Notes on a nanobody designed against an AMP-binding protein

The target was an AMP-binding protein from Enterobacteriaceae, and the sequence shown may be only one domain of it. Proteins of this family typically use ATP to activate carboxylic acids.

Target sequence: DAVERVARYLRQQGIGRGQVVGIIAEHSAQTVMVIYGILRCGAAFLPLNPALPTTRLYAMCRKAQVAHILYDPAMHELTQALALPASSLLQALATSALARE

The binder was a nanobody of 119 residues, numbered here sequentially along the chain.

Starting binder sequence: QVQLVESGGGLVQPGGSLRLSCAASGSLSSLDTVGWYRQAPGEQRESVASMFSGGQIPYADSVKGRFTISRDNAKNTVALQMNSLKPEDTAVYYCHAIDYSPDDLRYYWGQGTQVTVSS

A model of the two together, with the target as the first chain:
Amino acid sequence: DAVERVARYLRQQGIGRGQVVGIIAEHSAQTVMVIYGILRCGAAFLPLNPALPTTRLYAMCRKAQVAHILYDPAMHELTQALALPASSLLQALATSALARE
Amino acid sequence: QVQLVESGGGLVQPGGSLRLSCAASGSLSSLDTVGWYRQAPGEQRESVASMFSGGQIPYADSVKGRFTISRDNAKNTVALQMNSLKPEDTAVYYCHAIDYSPDDLRYYWGQGTQVTVSS
């Protein structure tokens, strides 16, 4: 299911226990499943509200030592400003369906 | 204020290696983040590797185990060692730096250097 797909994706990225994944996404059932996927792979999550100033989002990521960001595609430019590896939520949710990559 | 100049790009066969270097006109040791982005044709820029002042060095998943970022504060340079190169690594690689304060973020970018991985 969606939770396991996200967890598998993150493990493939080398993400697990002791690491933090940032989320820049709208509130939705899809986002909740992504959060559970982060927890399933042993990582913690950090919600990053895109309405906050970029300086604050950057500071939050630095303080929490965020290792990876999962984001709604509409937030790509904001996400890139944070200088961290990132993938869209859709890519993480689609990982098992795209195993040929 | 800070100018960044990349070098070391070029054409290489799959499986090969390249070392990119980035020289700065201002002190890199005073900046919060130094690192590398890349942009493949038709795509937006993506972070490849960043070296944060707190010691964290996140890498993009597609380059983990193959690329290594390093900094030489005495020479005021940052480098990206790229091993086991694949055609999908073909992109313009940009050195970048971030000057962070609680009130402001300033981004510095180099002009980019082309890396082409092709048979």
């Amino acid at each position: 299911d969606a939770v396991e797909r996200v967890a598998r994706y993150l493990r493939q990225q080398g993400i697990g226990r002791g690491q933090v994944v940032g989320i820049i996404a709208e509130h939705s059932a899809q986002t909740v499943m992504v959060i559970y996927g982060i927890l399933r792979c042993g990582a913690a999550f950090l919600p990053l509200n895109p309405a906050l100033p970029t300086t604050r989002l950057y500071a939050m990521c630095r303080k929490a030592q965020v290792a990876h960001i999962l984001y709604d595609p509409a937030m790509h430019e904001l996400t890139q400003a944070l200088a961290l590896p990132a993938s869209s939520l859709l890519q993480a949710l689609a990982t098992s369906a795209l195993a040929r990559e | 204020q800070v100018q960044l100049v990349e070098s070391g790009g070029g054409l290489v066969q799959p499986g090969g290696s390249l070392r990119l270097s980035c020289a700065a006109s201002g002190s890199l040791s005073s900046l919060d983040t130094v690192g590398w982005y890349r942009q493949a044709p038709g795509e937006q820029r993506e972070s490849v590797a960043s070296m944060f002042s707190g010691g964290q060095i996140p890498y993009a998943d597609s380059v983990k185990g193959r690329f290594t970022i390093s900094r030489d504060n005495a020479k005021n340079t940052v480098a990206l060692q790229m091993n086991s190169l694949k055609p999908e690594d073909t992109a313009v690689y940009y050195c970048h730096a971030i000057d962070y304060s609680p009130d402001d973020l300033r981004y510095y970018w180099g002009q980019g250097t082309q890396v082409t991985v092709s048979s």

The structures and the effects on binding described here were computed from models; none has been tested in an experiment.

The site combined a helix carrying target Thr54, Thr55, Tyr58, Ala59 and Arg62 with the stretch from His76 to Pro85, which included Ala81, Ala83 and Leu84. Gln65 and Val66 lay in a loop just past the helix. The surface was therefore mostly small and greasy, with one aromatic ring, one positive charge and some exposed backbone. In the starting model, binder Asp32 in CDR1 paired with target Arg62, Phe52 in CDR2 lay against Arg62, Ala83 and Leu84, and CDR3 covered the helix through Ile98, Tyr100 and Leu105. Each candidate below was built on the current lead, at first the starting design.

The first candidate combined three edits, Thr33Ser in CDR1 with Asp104Asn and Leu105Phe in CDR3. A quick pass on the set suggested that it hurt predicted binding badly, so the lead stayed. Thr33 had hydrogen-bonded to target Tyr58, Asp104 had grazed Thr55, and Leu105 had nestled against Thr54, Thr55 and Tyr58. The new complex could not be placed reliably. The larger Phe may have fitted poorly where Leu had sat, but the three edits cannot be separated.

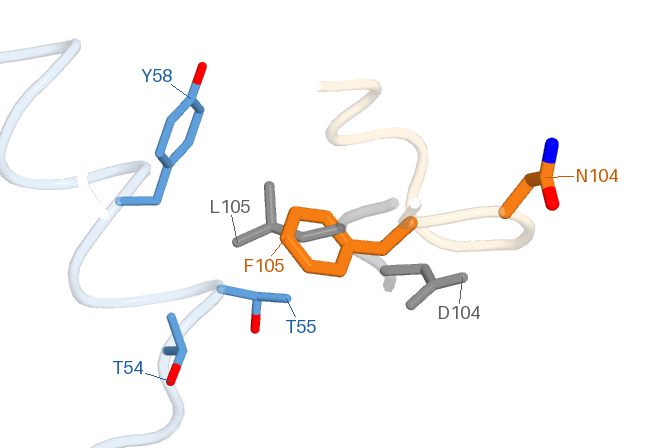
Binder edits Leu105Phe and Asp104Asn near target Thr54, Thr55 and Tyr58, with the old side chains gray, the new ones orange and the target blue, the variant laid onto the earlier pose. In every panel, a dashed line is a polar contact in that particular model; the text follows the consensus of the predictions, so the two can differ.

The next candidate carried Gln56Asp, in CDR2. The binding call was a predicted weakening relative to the current lead, which was kept. Gln56 had lain along target Gln65 and hydrogen-bonded to its backbone. No dependable pose came back for Asp, whose shorter side chain may not have reached as far.

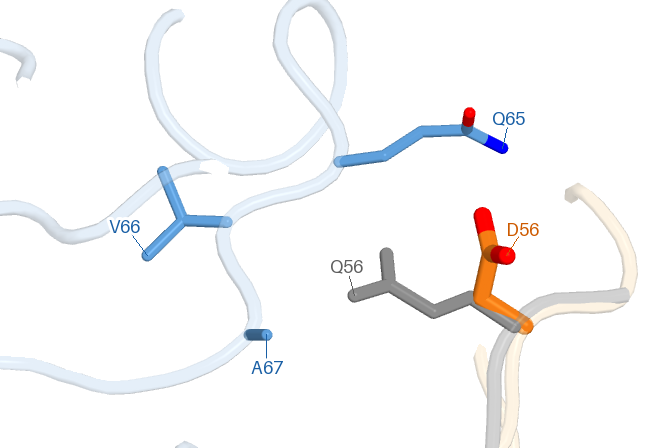
Binder edit Gln56Asp beside target Gln65, Val66 and Ala67, the variant laid onto the earlier pose.

The next candidate carried Ser50Ala, also in CDR2. With this edit in place, predicted binding was about the same as for the current lead, and the edit was not carried forward. The Ser side chain had hydrogen-bonded to the backbone of target Ala83; Ala only brushed that residue. Elsewhere, the backbone of binder Ser53 gained a hydrogen bond to Arg62, which may have offset the loss.

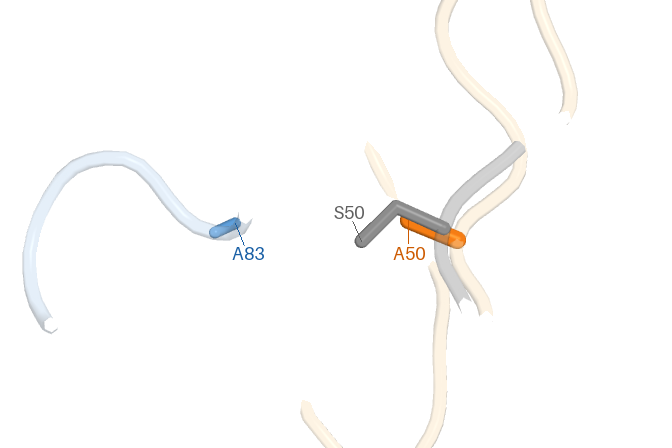
Binder edit Ser50Ala beside target Ala83.

The next candidate combined Phe52Trp in CDR2 with Ile98Thr and Leu105Arg in CDR3. Computationally, it bound far less favorably than the current lead, which remained in place. All three original side chains had made greasy contacts: Phe52 with Arg62, Ala83 and Leu84, Ile98 with Tyr58, and Leu105 with Thr54, Thr55 and Tyr58. The model could not settle on a pose. Putting a charged Arg in place of Leu is a plausible source of trouble, though the set does not isolate it.

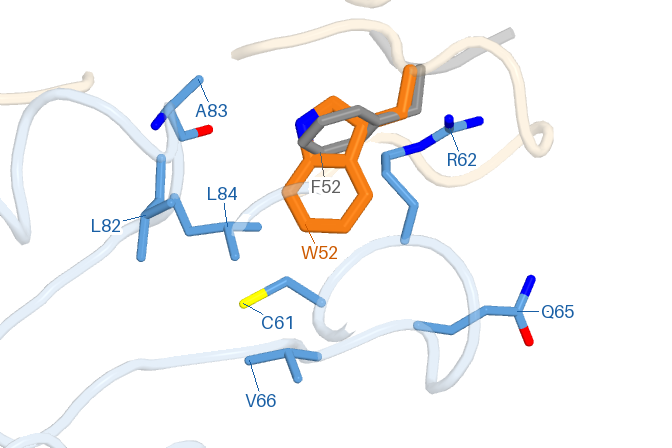
Binder edit Phe52Trp near target Arg62, Ala83 and Leu84, the variant laid onto the earlier pose.

The next candidate returned to CDR2 with Gln56Phe. A quick pass suggested a large loss of predicted binding, and the lead did not change. The contacts at stake were again those with target Gln65, including the hydrogen bond to its backbone. Phe cannot make that bond through its side chain, which may be part of the reason, but the pose was too uncertain to read.

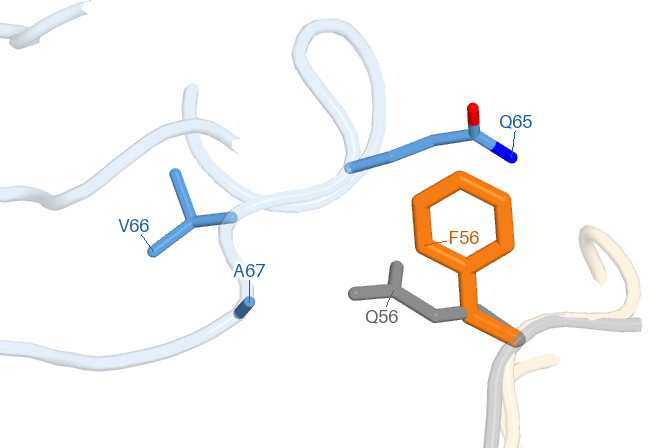
Binder edit Gln56Phe beside target Gln65, Val66 and Ala67, the variant laid onto the earlier pose.

The next candidate carried Thr33Ala, in CDR1. The binding call was a predicted improvement over the current lead, and this candidate became the new lead. Thr33 had hydrogen-bonded to target Tyr58, whereas Ala33 merely grazed it. The backbone of Ser53 gained a hydrogen bond to Arg62, but the same gain had accompanied Ser50Ala without a net benefit. One inference is that the Thr hydroxyl cost more to bury than its bond repaid.

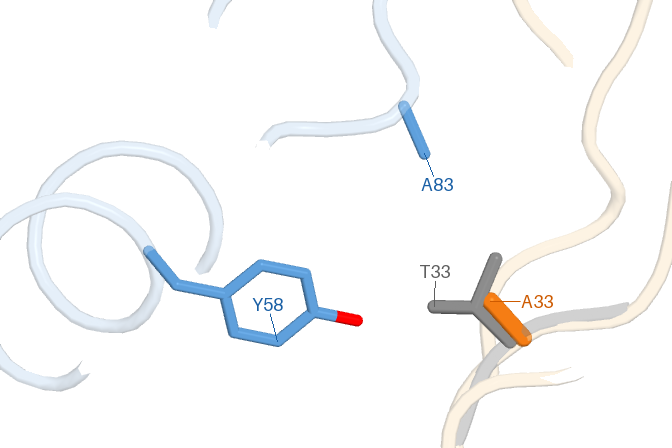
Binder edit Thr33Ala near target Tyr58 and Ala83.

On this new lead, the next candidate carried Gln56Arg. With this edit in place, predicted binding was far weaker than for the current lead, so Gln56 was retained. In the lead, Gln56 now hydrogen-bonded to the backbone of both Gln65 and Val66 while resting on Gln65. The Arg version gave no pose worth trusting. Arg is long and can also hydrogen-bond, so the contacts do not explain the size of the loss.

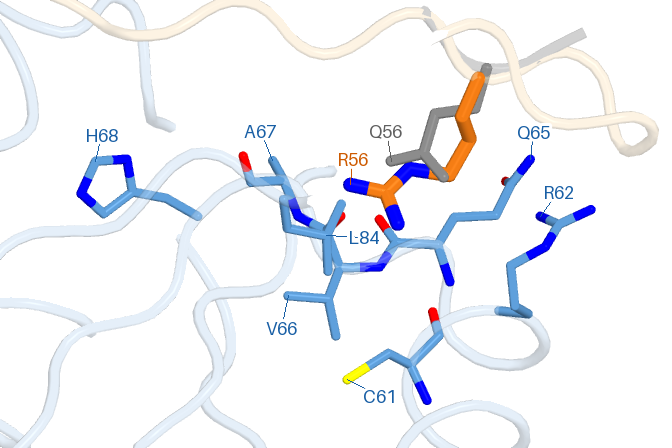
Binder edit Gln56Arg near target Arg62, Gln65 and Val66, the variant laid onto the earlier pose.

The next candidate combined Phe52Trp in CDR2 with Pro102Asp and Asp104His in CDR3. Computationally, it bound much less favorably than the current lead, which was kept. This time the pose could be read. Phe52 had touched target Tyr58, Arg62, Ala83 and Leu84; Trp52 sat on Leu84 and Pro85 instead. Residues 102 and 104 lost their light touches on Thr55, and Tyr37 and Ser50 lost hydrogen bonds to the backbone of Ala83. The bulkier Trp may have shifted the binder, but the other two edits could have contributed.

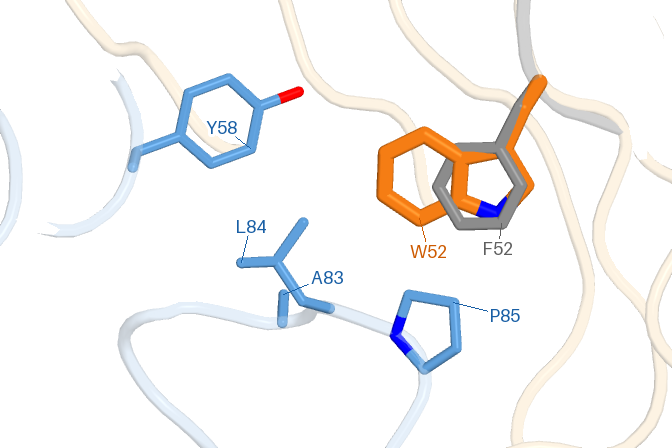
Binder edit Phe52Trp near target Tyr58, Ala83, Leu84 and Pro85, the old binder laid onto the new pose.

The next candidate carried Tyr107Asn, late in CDR3. A quick pass suggested that the edit hurt predicted binding severely, and the lead stood. Tyr107 had both lain against target Ala81 and hydrogen-bonded to its backbone. With Asn the placement was unreliable. A small polar side chain probably suits the greasy face of Ala81 poorly.

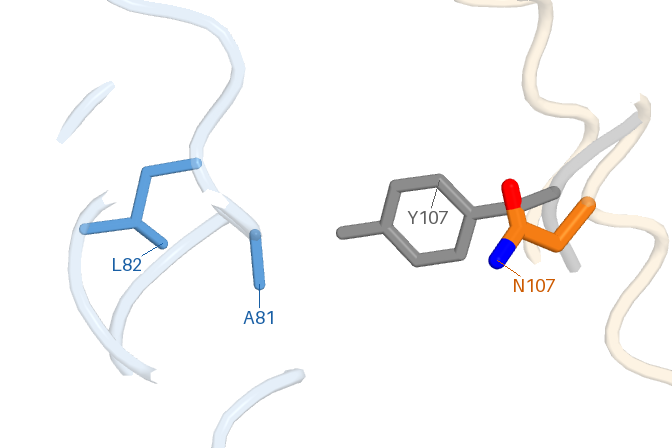
Binder edit Tyr107Asn beside target Ala81 and Leu82, the variant laid onto the earlier pose.

The next candidate carried Tyr107Ile at the same position. The binding call was a predicted improvement over the current lead, and the edit was carried forward. Ile107 gave up the hydrogen bond to the backbone of Ala81 but still rested on that residue, and Ser50 now packed against Ala83. Against this, Asp32 lost its salt bridge with Arg62, and Ser53 lost its hydrogen bonds there. A purely greasy side chain may simply match Ala81 better, although the losses at Arg62 leave the gain only partly explained.

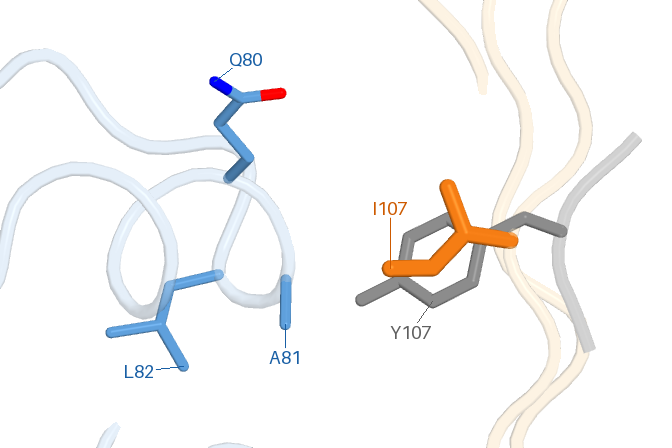
Binder edit Tyr107Ile near target Gln80, Ala81 and Leu82.

The next candidate carried Tyr100Ala, in the middle of CDR3. With this edit in place, predicted binding was about the same as for the current lead, so the lead was left alone. Tyr100 had covered target Thr55, Tyr58 and Ala59; Ala100 kept only Tyr58, and Asp32 lost its hydrogen bond to Tyr58. The contacts do not show why so much could be given up at so little predicted cost.

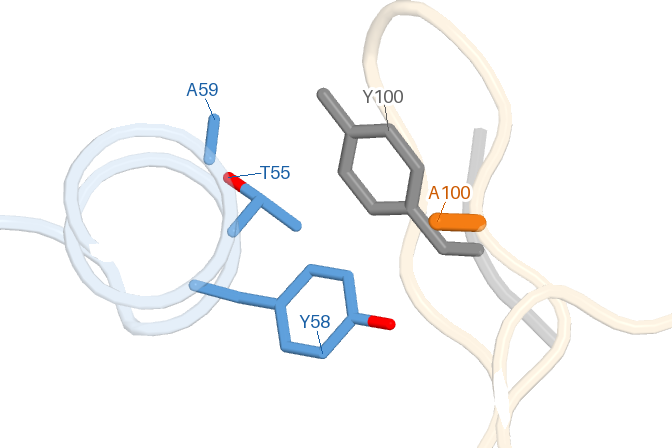
Binder edit Tyr100Ala near target Thr55, Tyr58 and Ala59.

The next candidate carried His96Ser, at the start of CDR3. Computationally, it bound far less favorably than the current lead, which was retained. His96 had packed against target Ala83. For the Ser variant, the model offered no pose to rely on. Ser is much smaller and may have left that space unfilled.

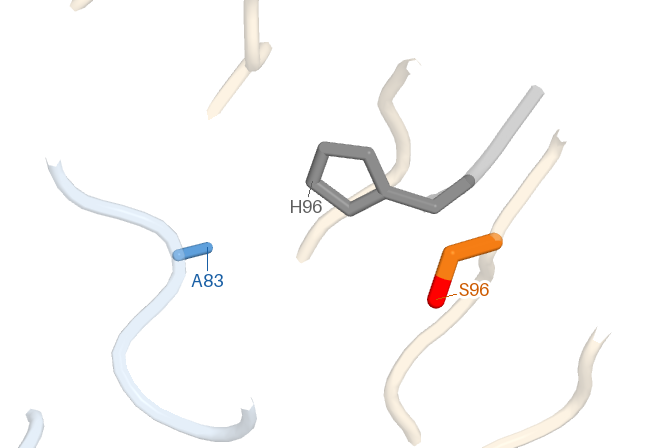
Binder edit His96Ser beside target Ala83.

The next candidate combined Gln56Arg in CDR2 with Tyr100His and Ser101Thr in CDR3. A quick pass suggested that the set helped predicted binding, and it became the new lead. Arg56 kept its packing on target Gln65 and its hydrogen bond to the backbone of Val66, while Gln56's bond to Arg62 was lost. His100 still covered Thr55, Tyr58 and Ala59, and added hydrogen bonds to the side chain and backbone of Thr55. The backbone of Thr101 also bonded to Thr55, and the Asp32 salt bridge with Arg62 returned. The new polar contacts at Thr55 may account for the gain, but no single edit can be credited. Arg56 had fared badly alone on an earlier lead.

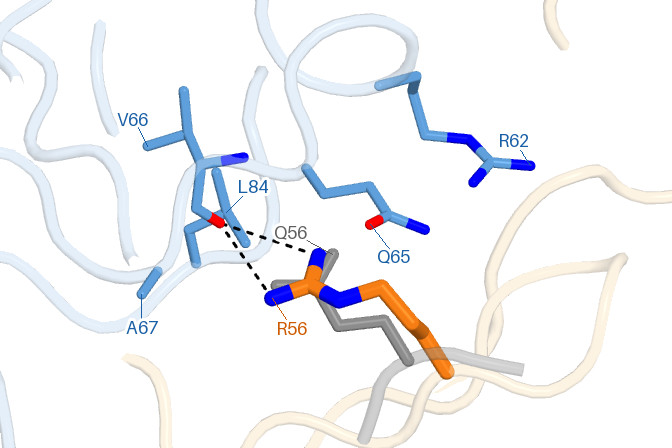
Binder edit Gln56Arg near target Arg62, Gln65 and Val66.

The next candidate carried Ile107Asn. The binding call was a large predicted weakening relative to the current lead, which was kept. Ile107 had rested on target Ala81, and no convincing pose emerged for Asn. As with Tyr107Asn, swapping a large greasy surface for a small polar one is the likely problem.

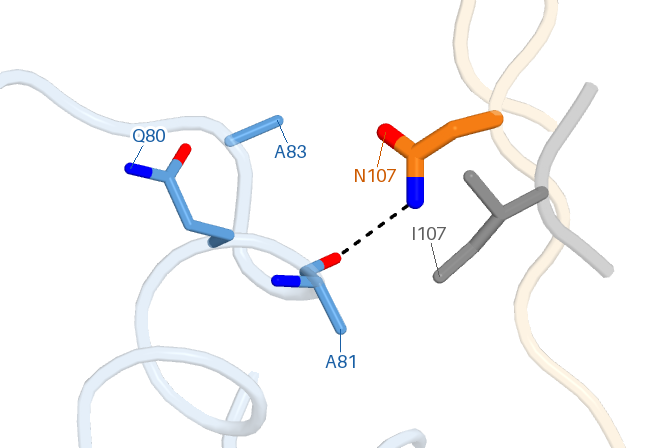
Binder edit Ile107Asn near target Gln80, Ala81 and Ala83.

The next candidate carried Leu31Phe, in CDR1. With this edit in place, predicted binding was about the same as for the current lead, and Leu31 was kept. Neither side chain held any steady contact with the target, which fits the flat result. The one change was elsewhere, where Ser47 came to rest on target Leu84.

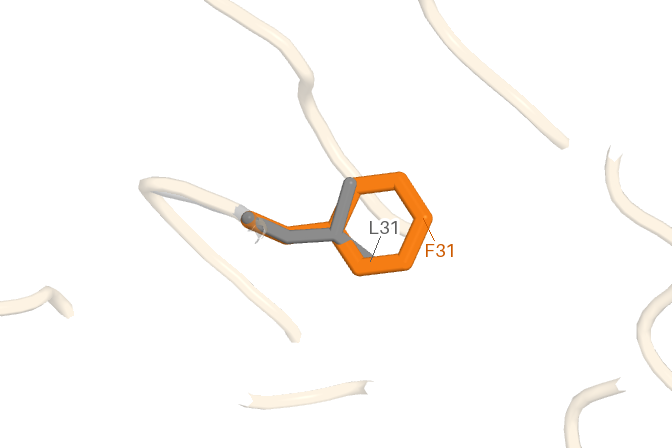
Binder edit Leu31Phe, with no target residue close enough to be drawn.

The next candidate carried Ile98Trp, in CDR3. Computationally, it bound far less favorably than the current lead, which stayed in place. Ile98 had packed on target Tyr58. The Trp complex could not be modelled with confidence, perhaps because so large a side chain did not fit in the space Ile had used.

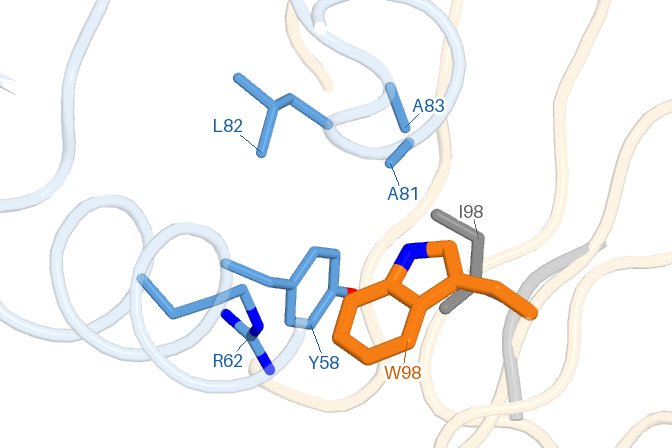
Binder edit Ile98Trp near target Tyr58, Arg62 and Ala83, the variant laid onto the earlier pose.

The next candidate carried Phe52Pro, in CDR2. A quick pass suggested a severe loss of predicted binding, so Phe52 was retained. Its ring had spanned target Tyr58, Arg62, Ala83 and Leu84. The pose with Pro was not dependable; the smaller, non-aromatic side chain probably could not cover the same ground.

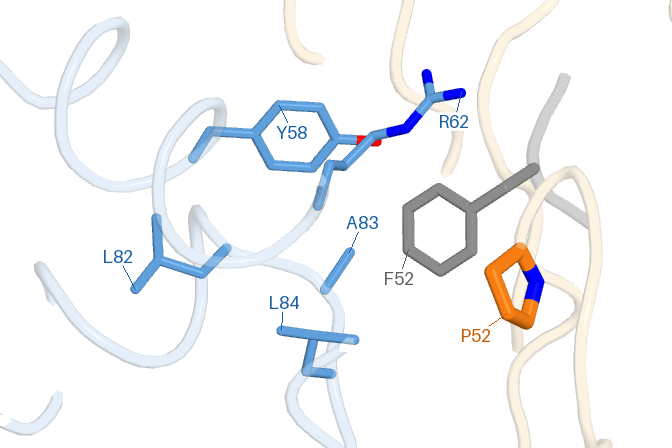
Binder edit Phe52Pro near target Tyr58, Arg62, Ala83 and Leu84.

The next candidate carried Asp32Asn, in CDR1. The binding call was a large predicted weakening relative to the current lead, which was again kept. Asp32 had hydrogen-bonded to target Tyr58 and formed a salt bridge with Arg62. Asn is similar in size but uncharged, so losing the charge pairing is a reasonable explanation, though the pose was too uncertain to confirm it.

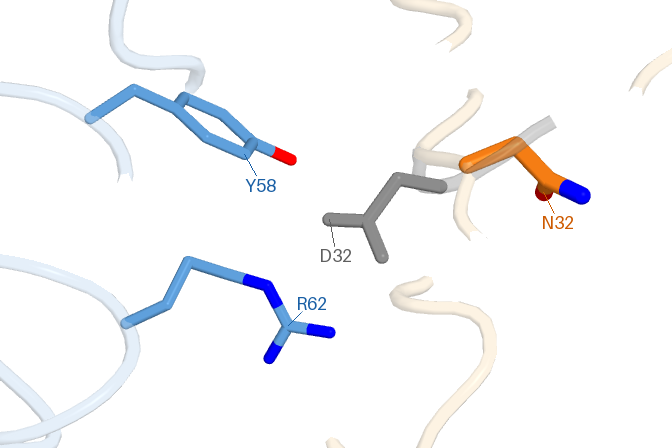
Binder edit Asp32Asn beside target Tyr58 and Arg62, the variant laid onto the earlier pose.

The overall best was therefore the candidate that had added Gln56Arg, Tyr100His and Ser101Thr to Thr33Ala and Tyr107Ile. Its predicted binding was far stronger than that of the starting design, and its modelled interface was confident.

Final binder sequence: QVQLVESGGGLVQPGGSLRLSCAASGSLSSLDAVGWYRQAPGEQRESVASMFSGGRIPYADSVKGRFTISRDNAKNTVALQMNSLKPEDTAVYYCHAIDHTPDDLRIYWGQGTQVTVSS

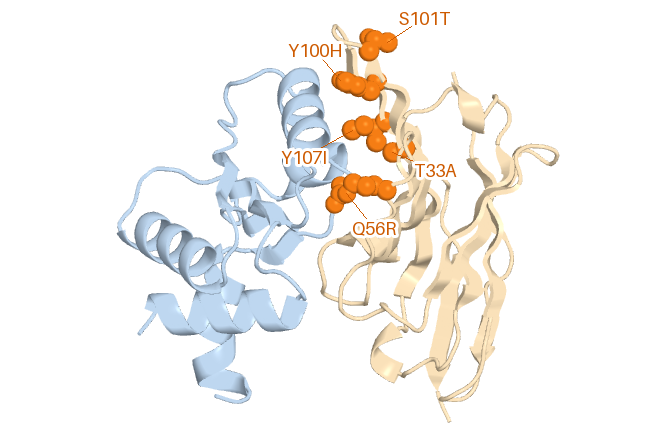
The whole final complex, target pale blue and binder pale orange, with the side chains that differ from the start shown as orange spheres.

Taken together, the predictions favored a binder that met this target with well-fitted greasy side chains, supported by a few polar contacts. Position 107 wanted a large greasy residue against target Ala81: Ile was favored over Tyr, and Asn failed on both leads. Position 52 favored Phe across Tyr58, Arg62, Ala83 and Leu84; Pro did badly alone, and Trp appeared only in sets that lost. Position 98 favored Ile on Tyr58, with Trp a poor swap and Thr untested by itself. Leu105 is best left alone, although Phe and Arg there were tried only alongside other edits. Near Ala83, His96 was favored over Ser.

Among the polar positions, Asp32 was worth keeping for its charge opposite Arg62. Position 33 favored small, plain Ala over Thr. Position 56 depended on its surroundings: Asp and Phe were poor replacements for Gln, while Arg lost alone but belonged to a winning set. His100 and Thr101 came with new hydrogen bonds to Thr55, but their separate worth is unknown, and Tyr100 could be cut to Ala at little predicted cost. Positions 31 and 50 tolerated the single edits tried. The main things to avoid are small polar residues at 96 and 107, oversized ones at 98, and loss of the negative charge at 32.